Designing a nanobody against the cyanophage Pam3 gp18 domain

The surface covered by this binder was a patch of beta strands and adjoining loops near the N-terminus of the target, a cyanophage baseplate Pam3 plug gp18 domain-containing protein. It presented positively charged side chains, aromatic rings and exposed backbone. All structures and outcomes here were computed rather than measured, and each shift in binding reflects how a structure prediction model judged that variant's interface.

The target sequence was: MKVIPLNNGYAVQRFRVQLNNHYLVFRLHWLTRFNYFCVDIYEQGEPVVLGRALHVGVNLLAGLNTDIGPLILAGETPTIANLGINNRLTWYPDNE

The starting nanobody, of 125 residues, was: QVQLVESGGGLVQPGGSLRLSCAASGFTFSDYFMNWVRQPPGKGLEWVSDIDPGEKYPTYADSVEGRFTIIRDNDKKMVYLQMTSLKTEDTAVYYCARGGEGEYQNLNPEFLKYEGQGTQVTVSS

Co-folded model of the target and the binder:
Amino acid sequence: MKVIPLNNGYAVQRFRVQLNNHYLVFRLHWLTRFNYFCVDIYEQGEPVVLGRALHVGVNLLAGLNTDIGPLILAGETPTIANLGINNRLTWYPDNE
Amino acid sequence: QVQLVESGGGLVQPGGSLRLSCAASGFTFSDYFMNWVRQPPGKGLEWVSDIDPGEKYPTYADSVEGRFTIIRDNDKKMVYLQMTSLKTEDTAVYYCARGGEGEYQNLNPEFLKYEGQGTQVTVSS
């Protein structure tokens, strides 16, 4: 399993990460009216998931037919100030 | 000492093409993501494109997808940006920037390392 770095202090951030043979782009954006981060994930320009809420204990890829493996947030409810500080996004390889 | 030297900018008409170059030295070039970032007049930095250390997986900002191509040559320690179908909104100073090492890169411009003076691209009729 692998911890995916998240940076606090940004209402919007984008990053690339390689998870085995998957080369993904993540976009996180804070929804001020609803007090959570919305997550978009792309693979080679094609959407894997759009508009998925970043909640503790929830797999970002739930219900999708992918071989990436679960992406699960643990710790405290994310805010702009605490993201990646008091919480941790972890990737679990599909074959683990 | 890390150096990044941008070149190839100029004045072109809308619909035209340019190829930007970036010469890199002072670091293990093939270990890092390389990026193009631009600053339009009177505006902040805007990420344009990146290319992974392995030369395989380019990504692009939505505004340039399909028009710009990033190319890297690890043997020559060069990065290029082939720009086509240029628009007036592409007018900016273009910077080459060293990104993350290995398998992770944050794409927000403040996380990238800039060493050069940039190259001016002006798209105007």

Residues are numbered sequentially along each chain, not by an antibody scheme. In the starting model, binder E103, Q105 and L107 formed backbone hydrogen bonds along a target strand, with Q18, R16 and R14 respectively. Binder D50 made a salt bridge to target R16, while binder Y104 lay against target P5 and F15. A script chose the changes, and each variant was built on and compared with the best design so far, called the baseline.

If E103D and L107D were made together, the binder was predicted to bind the target better. The shorter acid at 103 kept the salt bridge to target K2 and the backbone bond to Q18. At 107, leucine had rested against target R14, F15 and R16. Aspartate held on to R14's backbone, gave up F15 and formed salt bridges to both arginines. Acids plausibly suited this basic patch, though the comparison could not divide the credit. Both changes entered the baseline.

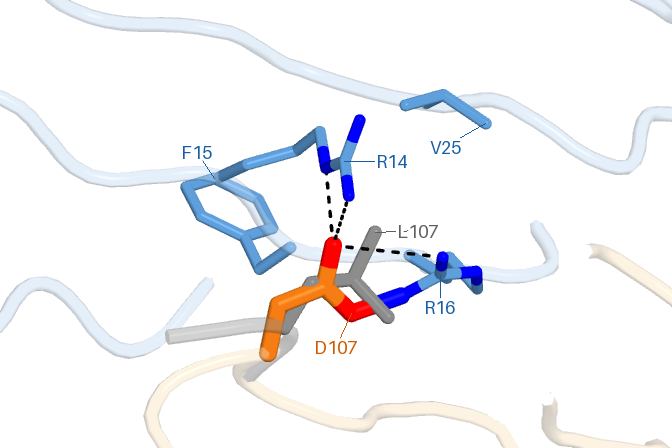
L107D beside target R14, F15, R16 and V25, with the old side chain gray, the new one orange and target residues blue. In every panel, a dashed line is a polar contact in that particular model; some don't hold up in repeat predictions, and the text doesn't count them.

Bearing the D103E reversion, the binder was predicted to bind less strongly, so D103 stayed. Either acid made the same contacts with target K2 and Q18, which left the difference unexplained. The variant did isolate a preference for aspartate. Having one methylene fewer, it may lose less freedom when held in a salt bridge.

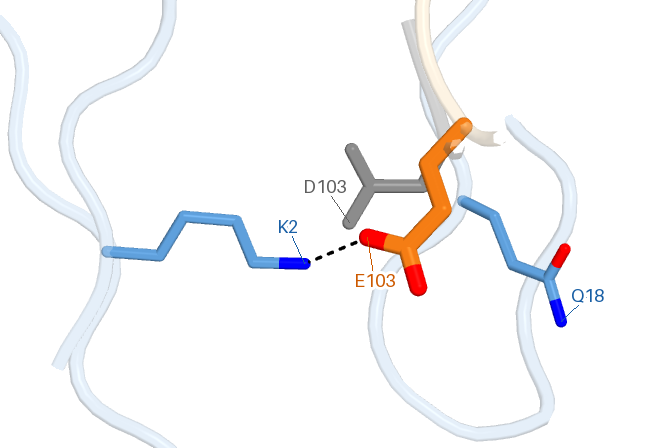
D103E beside target K2 and Q18.

For D52K with Y57M, the computed verdict was strongly destabilizing for binding. Binder D52 had only grazed target Y23, whereas lysine lay against it and hydrogen-bonded to Q18. Methionine at 57 still touched Y23, as tyrosine had. Since contacts were added, the cost perhaps came from bringing positive charge to a basic surface or from losing an aromatic ring. Neither change was kept.

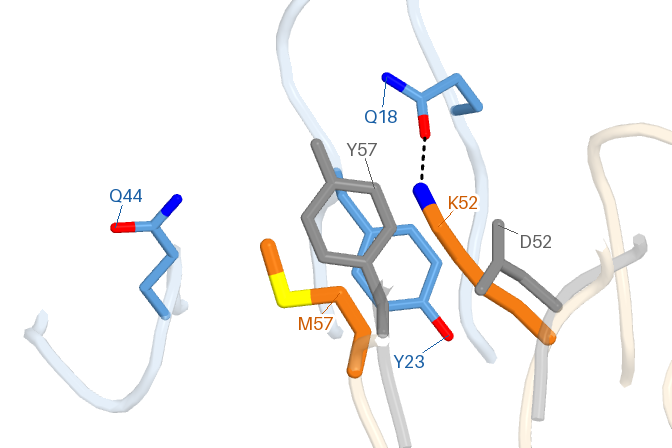
Y57M and D52K with target Q18, Y23 and Q44.

On D107W, the predicted call was far worse. Tryptophan preserved the backbone bond to target R14 and spread across R14, F15, R16 and V25, but the salt bridges disappeared. Binder F33 also left target Y23, and binder T59 lost a hydrogen bond to target R16. The bulky indole may have fitted too awkwardly to repay the lost charge pairing, and the baseline stood.

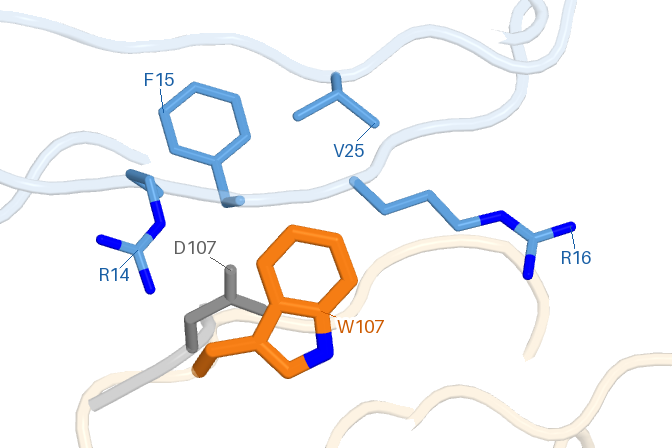
D107W among target R14, F15, R16 and V25.

If Y104F was made, the binder was expected to bind worse. Tyrosine had lain against target P5 and F15 while hydrogen-bonding to N7 and the backbone of P5. Phenylalanine kept the nonpolar contacts and added V17, but lacked the hydroxyl for those bonds. A ring with a polar tip seemed to suit this junction of loop and strand, and Y104 remained.

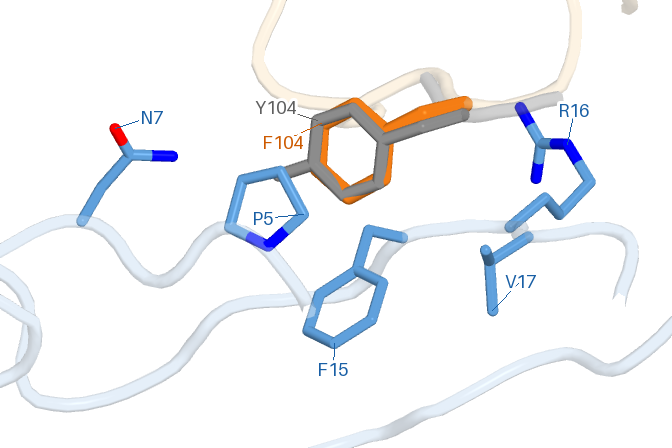
Y104F with target P5, N7, F15 and V17.

Bearing T59D and N106V, the binder had much weaker predicted binding. Threonine at 59 had hydrogen-bonded to target R16, and aspartate instead made salt bridges to R14 and R16. Asparagine at 106 had brushed target N7, Q13, R14 and F15, while valine settled against F15. These apparent gains did not explain the loss, and neither change could be blamed alone. Both were dropped, a reminder that new salt bridges need not improve a design.

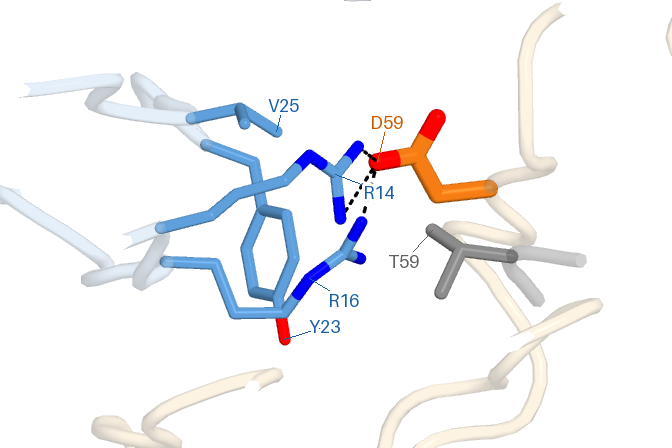
T59D near target R14, R16, Y23 and V25.

The modelled verdict on D107Y was destabilizing for binding. Tyrosine kept the backbone bond to target R14 and exchanged the salt bridges for close contact with R14, F15 and R16. Around target R16, binder F33 gained a contact and binder Y57 a backbone hydrogen bond, while binder T59 lost its hydrogen bond. On this baseline the exchange apparently did not pay, and aspartate was retained.

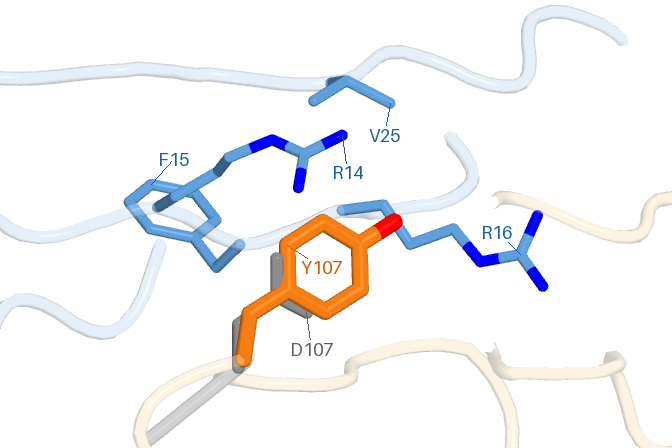
D107Y with target R14, F15, R16 and V25.

For Q105N, the call was better predicted binding, and N105 joined the baseline. Both amide residues bonded to target R16 backbone to backbone. The differences lay nearby: binder N106 now rested on target F15 and binder D107 on target R16, while hydrogen bonds from binder T59 to R16 and binder Y104 to P5 were lost. The shorter side chain may have let the loop settle differently along the strand.

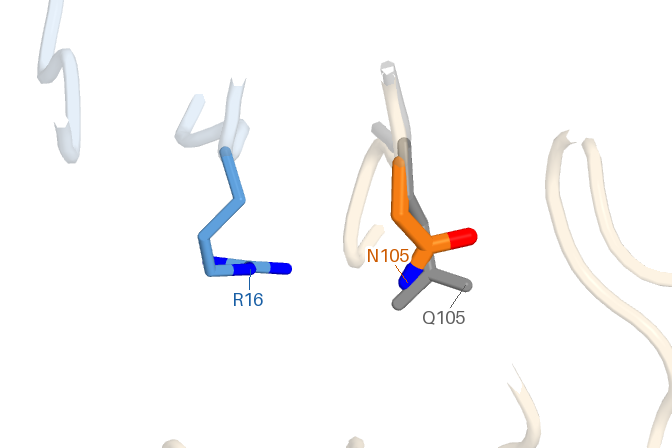
Q105N beside target R16.

If D103E was made alongside N105, the binder was predicted to bind worse, and the change was discarded. Once more the salt bridge to target K2 and the contacts with Q18 survived and offered no explanation. Seeing the same result on two baselines strengthened the inference that side-chain length mattered here.

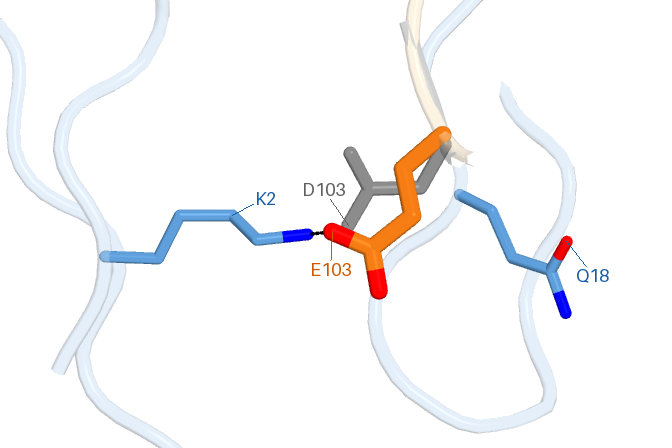
D103E with target K2 and Q18.

Bearing Y104V, the binder was expected to bind far less strongly. Tyrosine had covered target P5 and F15 and hydrogen-bonded to N7. The valine variant could not be placed reliably on the target, so its contacts were unknown. A short, branched side chain probably could not span the space filled by the ring, which fitted the milder loss with phenylalanine. Tyrosine stayed.

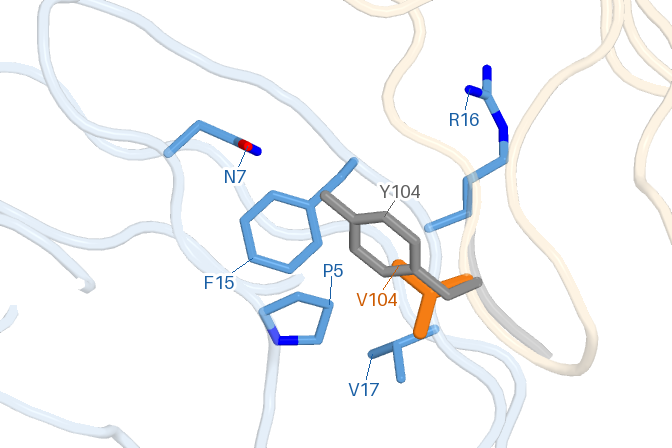
Y104V with target P5, N7, F15 and V17.

For D50S with Y57H, the computed verdict was a large loss of binding. Serine at 50 scarcely reached target R16, where aspartate had made a salt bridge, while histidine at 57 maintained the contact with target Y23. Binder F33 also lost contact with Y23, and binder D107 no longer lay closely against R16. The missing salt bridge was a plausible cause, though not an isolated one, and both changes were rejected.

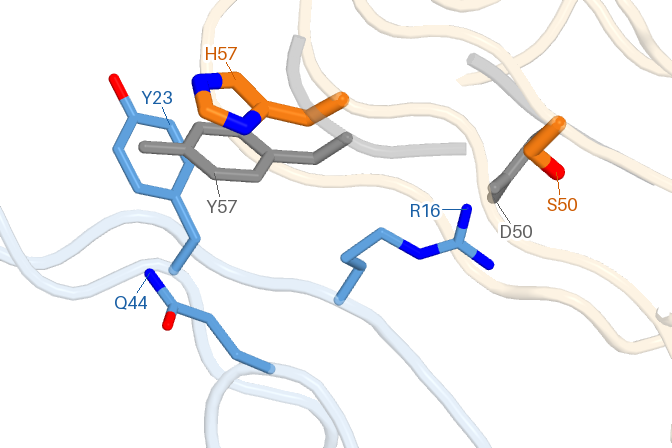
Y57H and D50S near target R16, Y23 and Q44.

On D107Y, now in the presence of N105, the predicted call was better, and Y107 entered the baseline. Tyrosine surrendered the salt bridges, kept the backbone bond to target R14 and lay across R14, F15, R16 and, this time, V25. Binder F33 again met target R16, and binder Y57 again formed a backbone hydrogen bond with it.

Only Q105N distinguished this variant from the earlier D107Y, so the value of tyrosine depended on a neighbour in the loop. N105 may have helped the ring seat itself. Reaching V25 was unlikely to be the whole reason, because tryptophan had reached it too and fared badly.

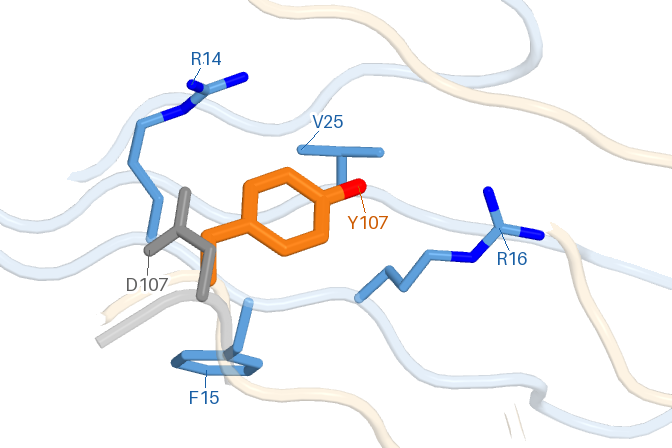
D107Y among target R14, F15, R16 and V25.

If P58W was made, the binder was predicted to bind far worse. Proline had made only glancing contact with target R16, and the tryptophan variant yielded no dependable arrangement of the complex. Proline's role may have been structural, holding the neighbouring binder residues Y57 and T59 in position against R16. It was kept.

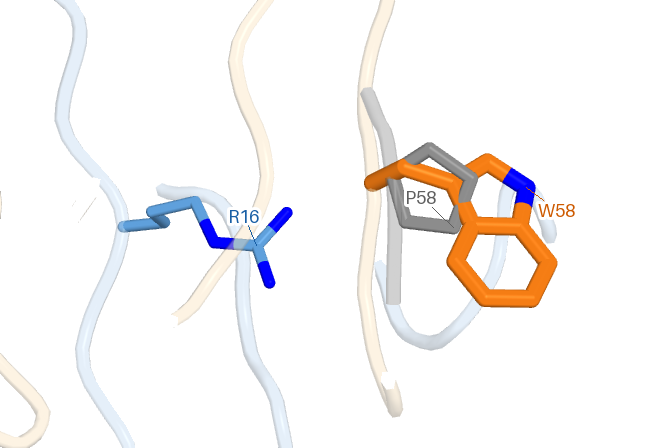
P58W near target R16, with the variant laid onto the earlier design's pose.

Bearing D50Y and D52E, the binder had far weaker modelled binding and no trustworthy position on the target. Binder D50 had formed a salt bridge with target R16, which binder D52 only skimmed. Tyrosine at 50 removed a charge and added bulk, which seemed more disruptive than lengthening the acid at 52, but the effects were not separated. The baseline was unchanged.

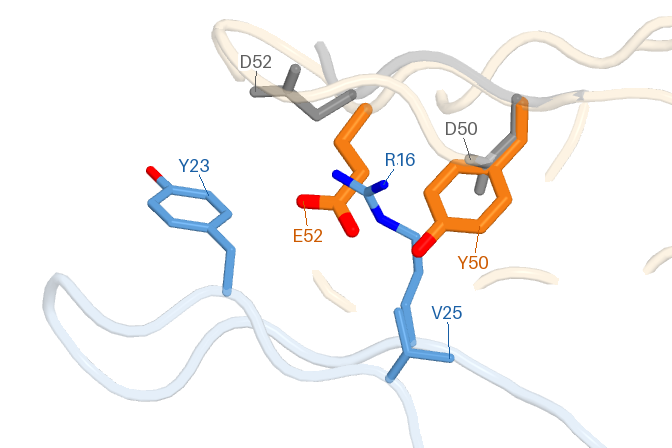
D50Y and D52E near target R16, Y23 and V25, with the variant overlaid on the earlier design's pose.

The predicted verdict on D103R with Y104F was strongly destabilizing, and neither was adopted. Binder D103 had paired with target K2 and bonded to Q18, while binder Y104 rested on target P5 and F15. The new complex was too uncertain to interpret. Arginine might have repelled K2, but Y104F had already been unfavourable alone on an earlier baseline, so both could have contributed.

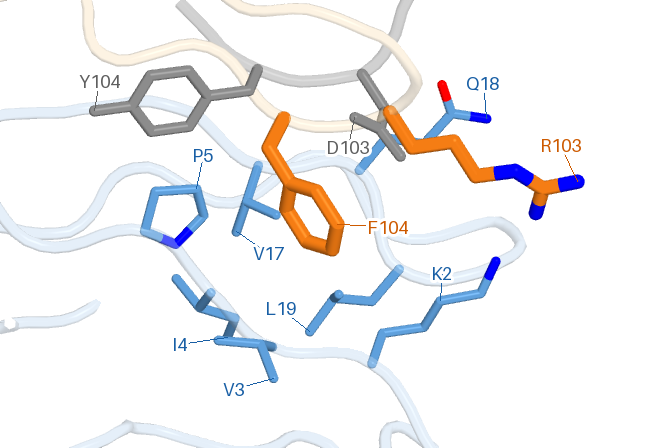
Y104F and D103R with target K2, P5, V17 and Q18.

For N106Y with E110V, the call was far worse predicted binding, and both were set aside. Binder N106 had lightly touched target N7, R14 and F15, and binder E110 had hydrogen-bonded to target Y10. No reliable placement emerged for the variant. Tyrosine might have crowded the loop, and valine's side chain could not supply a hydrogen bond, but either explanation remained an inference.

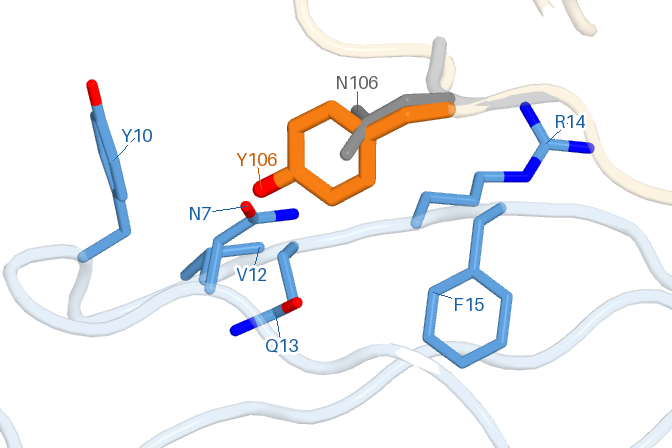
N106Y near target N7, Y10, R14 and F15.

If D50G and Y107K were made together, the binder was expected to bind far worse. They removed the acid paired with target R16 and the ring covering target R14, F15, R16 and V25. The model could not settle on a complex, so new contacts were unknown. Losing a negative charge and adding a positive one beside the arginines was probably unfavourable. The baseline stood.

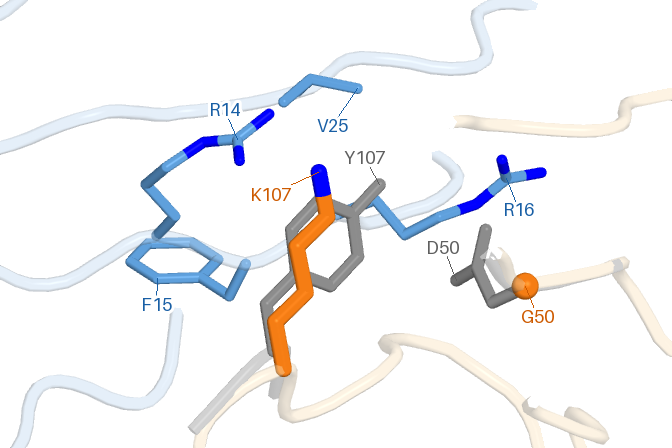
Y107K and D50G near target R14, F15, R16 and V25, with the variant superimposed on the earlier design's pose.

Bearing D50Q and Y107D, the binder was predicted to bind much less strongly, and its placement was again uncertain. Glutamine could not replace binder D50's salt bridge to target R16, and aspartate lacked tyrosine's broad surface for covering the strand. Aspartate at 107 had served in earlier baselines containing D50, which suggested that it could not stand in for the acid at 50. Neither change was carried forward.

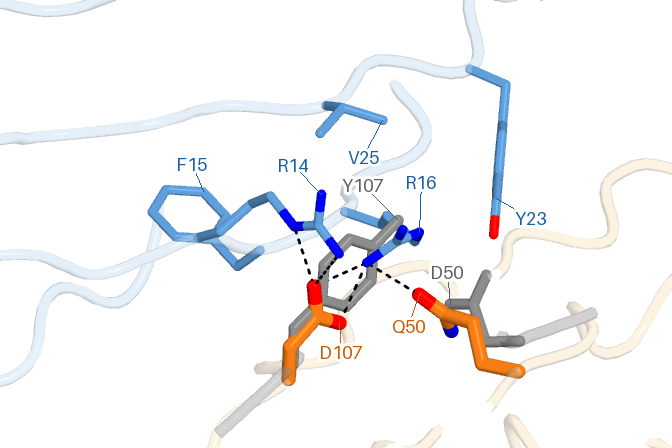
Y107D and D50Q with target R14, F15, R16, Y23 and V25.

The best design overall carried E103D, Q105N and L107Y relative to the start. Its predicted binding was far better than that of the starting nanobody, and its interface was modelled with confidence.

Its sequence was: QVQLVESGGGLVQPGGSLRLSCAASGFTFSDYFMNWVRQPPGKGLEWVSDIDPGEKYPTYADSVEGRFTIIRDNDKKMVYLQMTSLKTEDTAVYYCARGGEGDYNNYNPEFLKYEGQGTQVTVSS

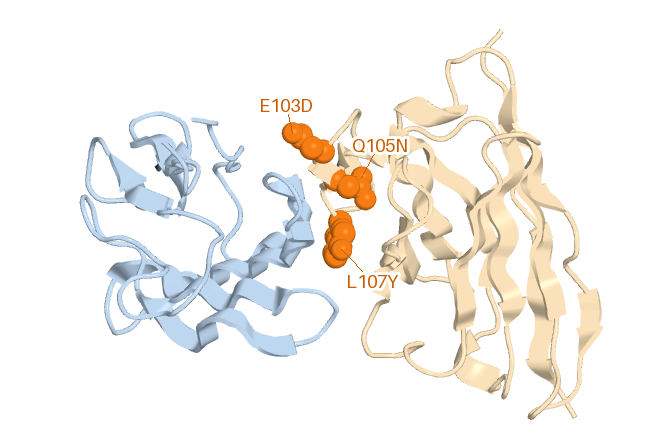
The whole final complex, with the target pale blue, the binder pale orange and side chains that differ from the start as orange spheres.

Taken together, the predictions favored a binder whose positions 103, 105 and 107 paired backbone to backbone with target Q18, R16 and R14. They preferred aspartate to glutamate at 103, facing target K2, and tyrosine to phenylalanine or valine at 104, over target P5 and F15. They favored asparagine at 105 and, with that in place, tyrosine at 107 across the target's arginines, F15 and V25. Around target R16, the favored binder kept the acid D50 together with F33, Y57, P58 and T59, while its E110 and F111 met target Y10.

The predictions argued against tryptophan at binder position 58, and at 107 in the one setting tested. Every variant that removed D50, introduced lysine or arginine, or replaced N106 with a more hydrophobic residue also fared far worse, although each carried a second change that may have shared the blame.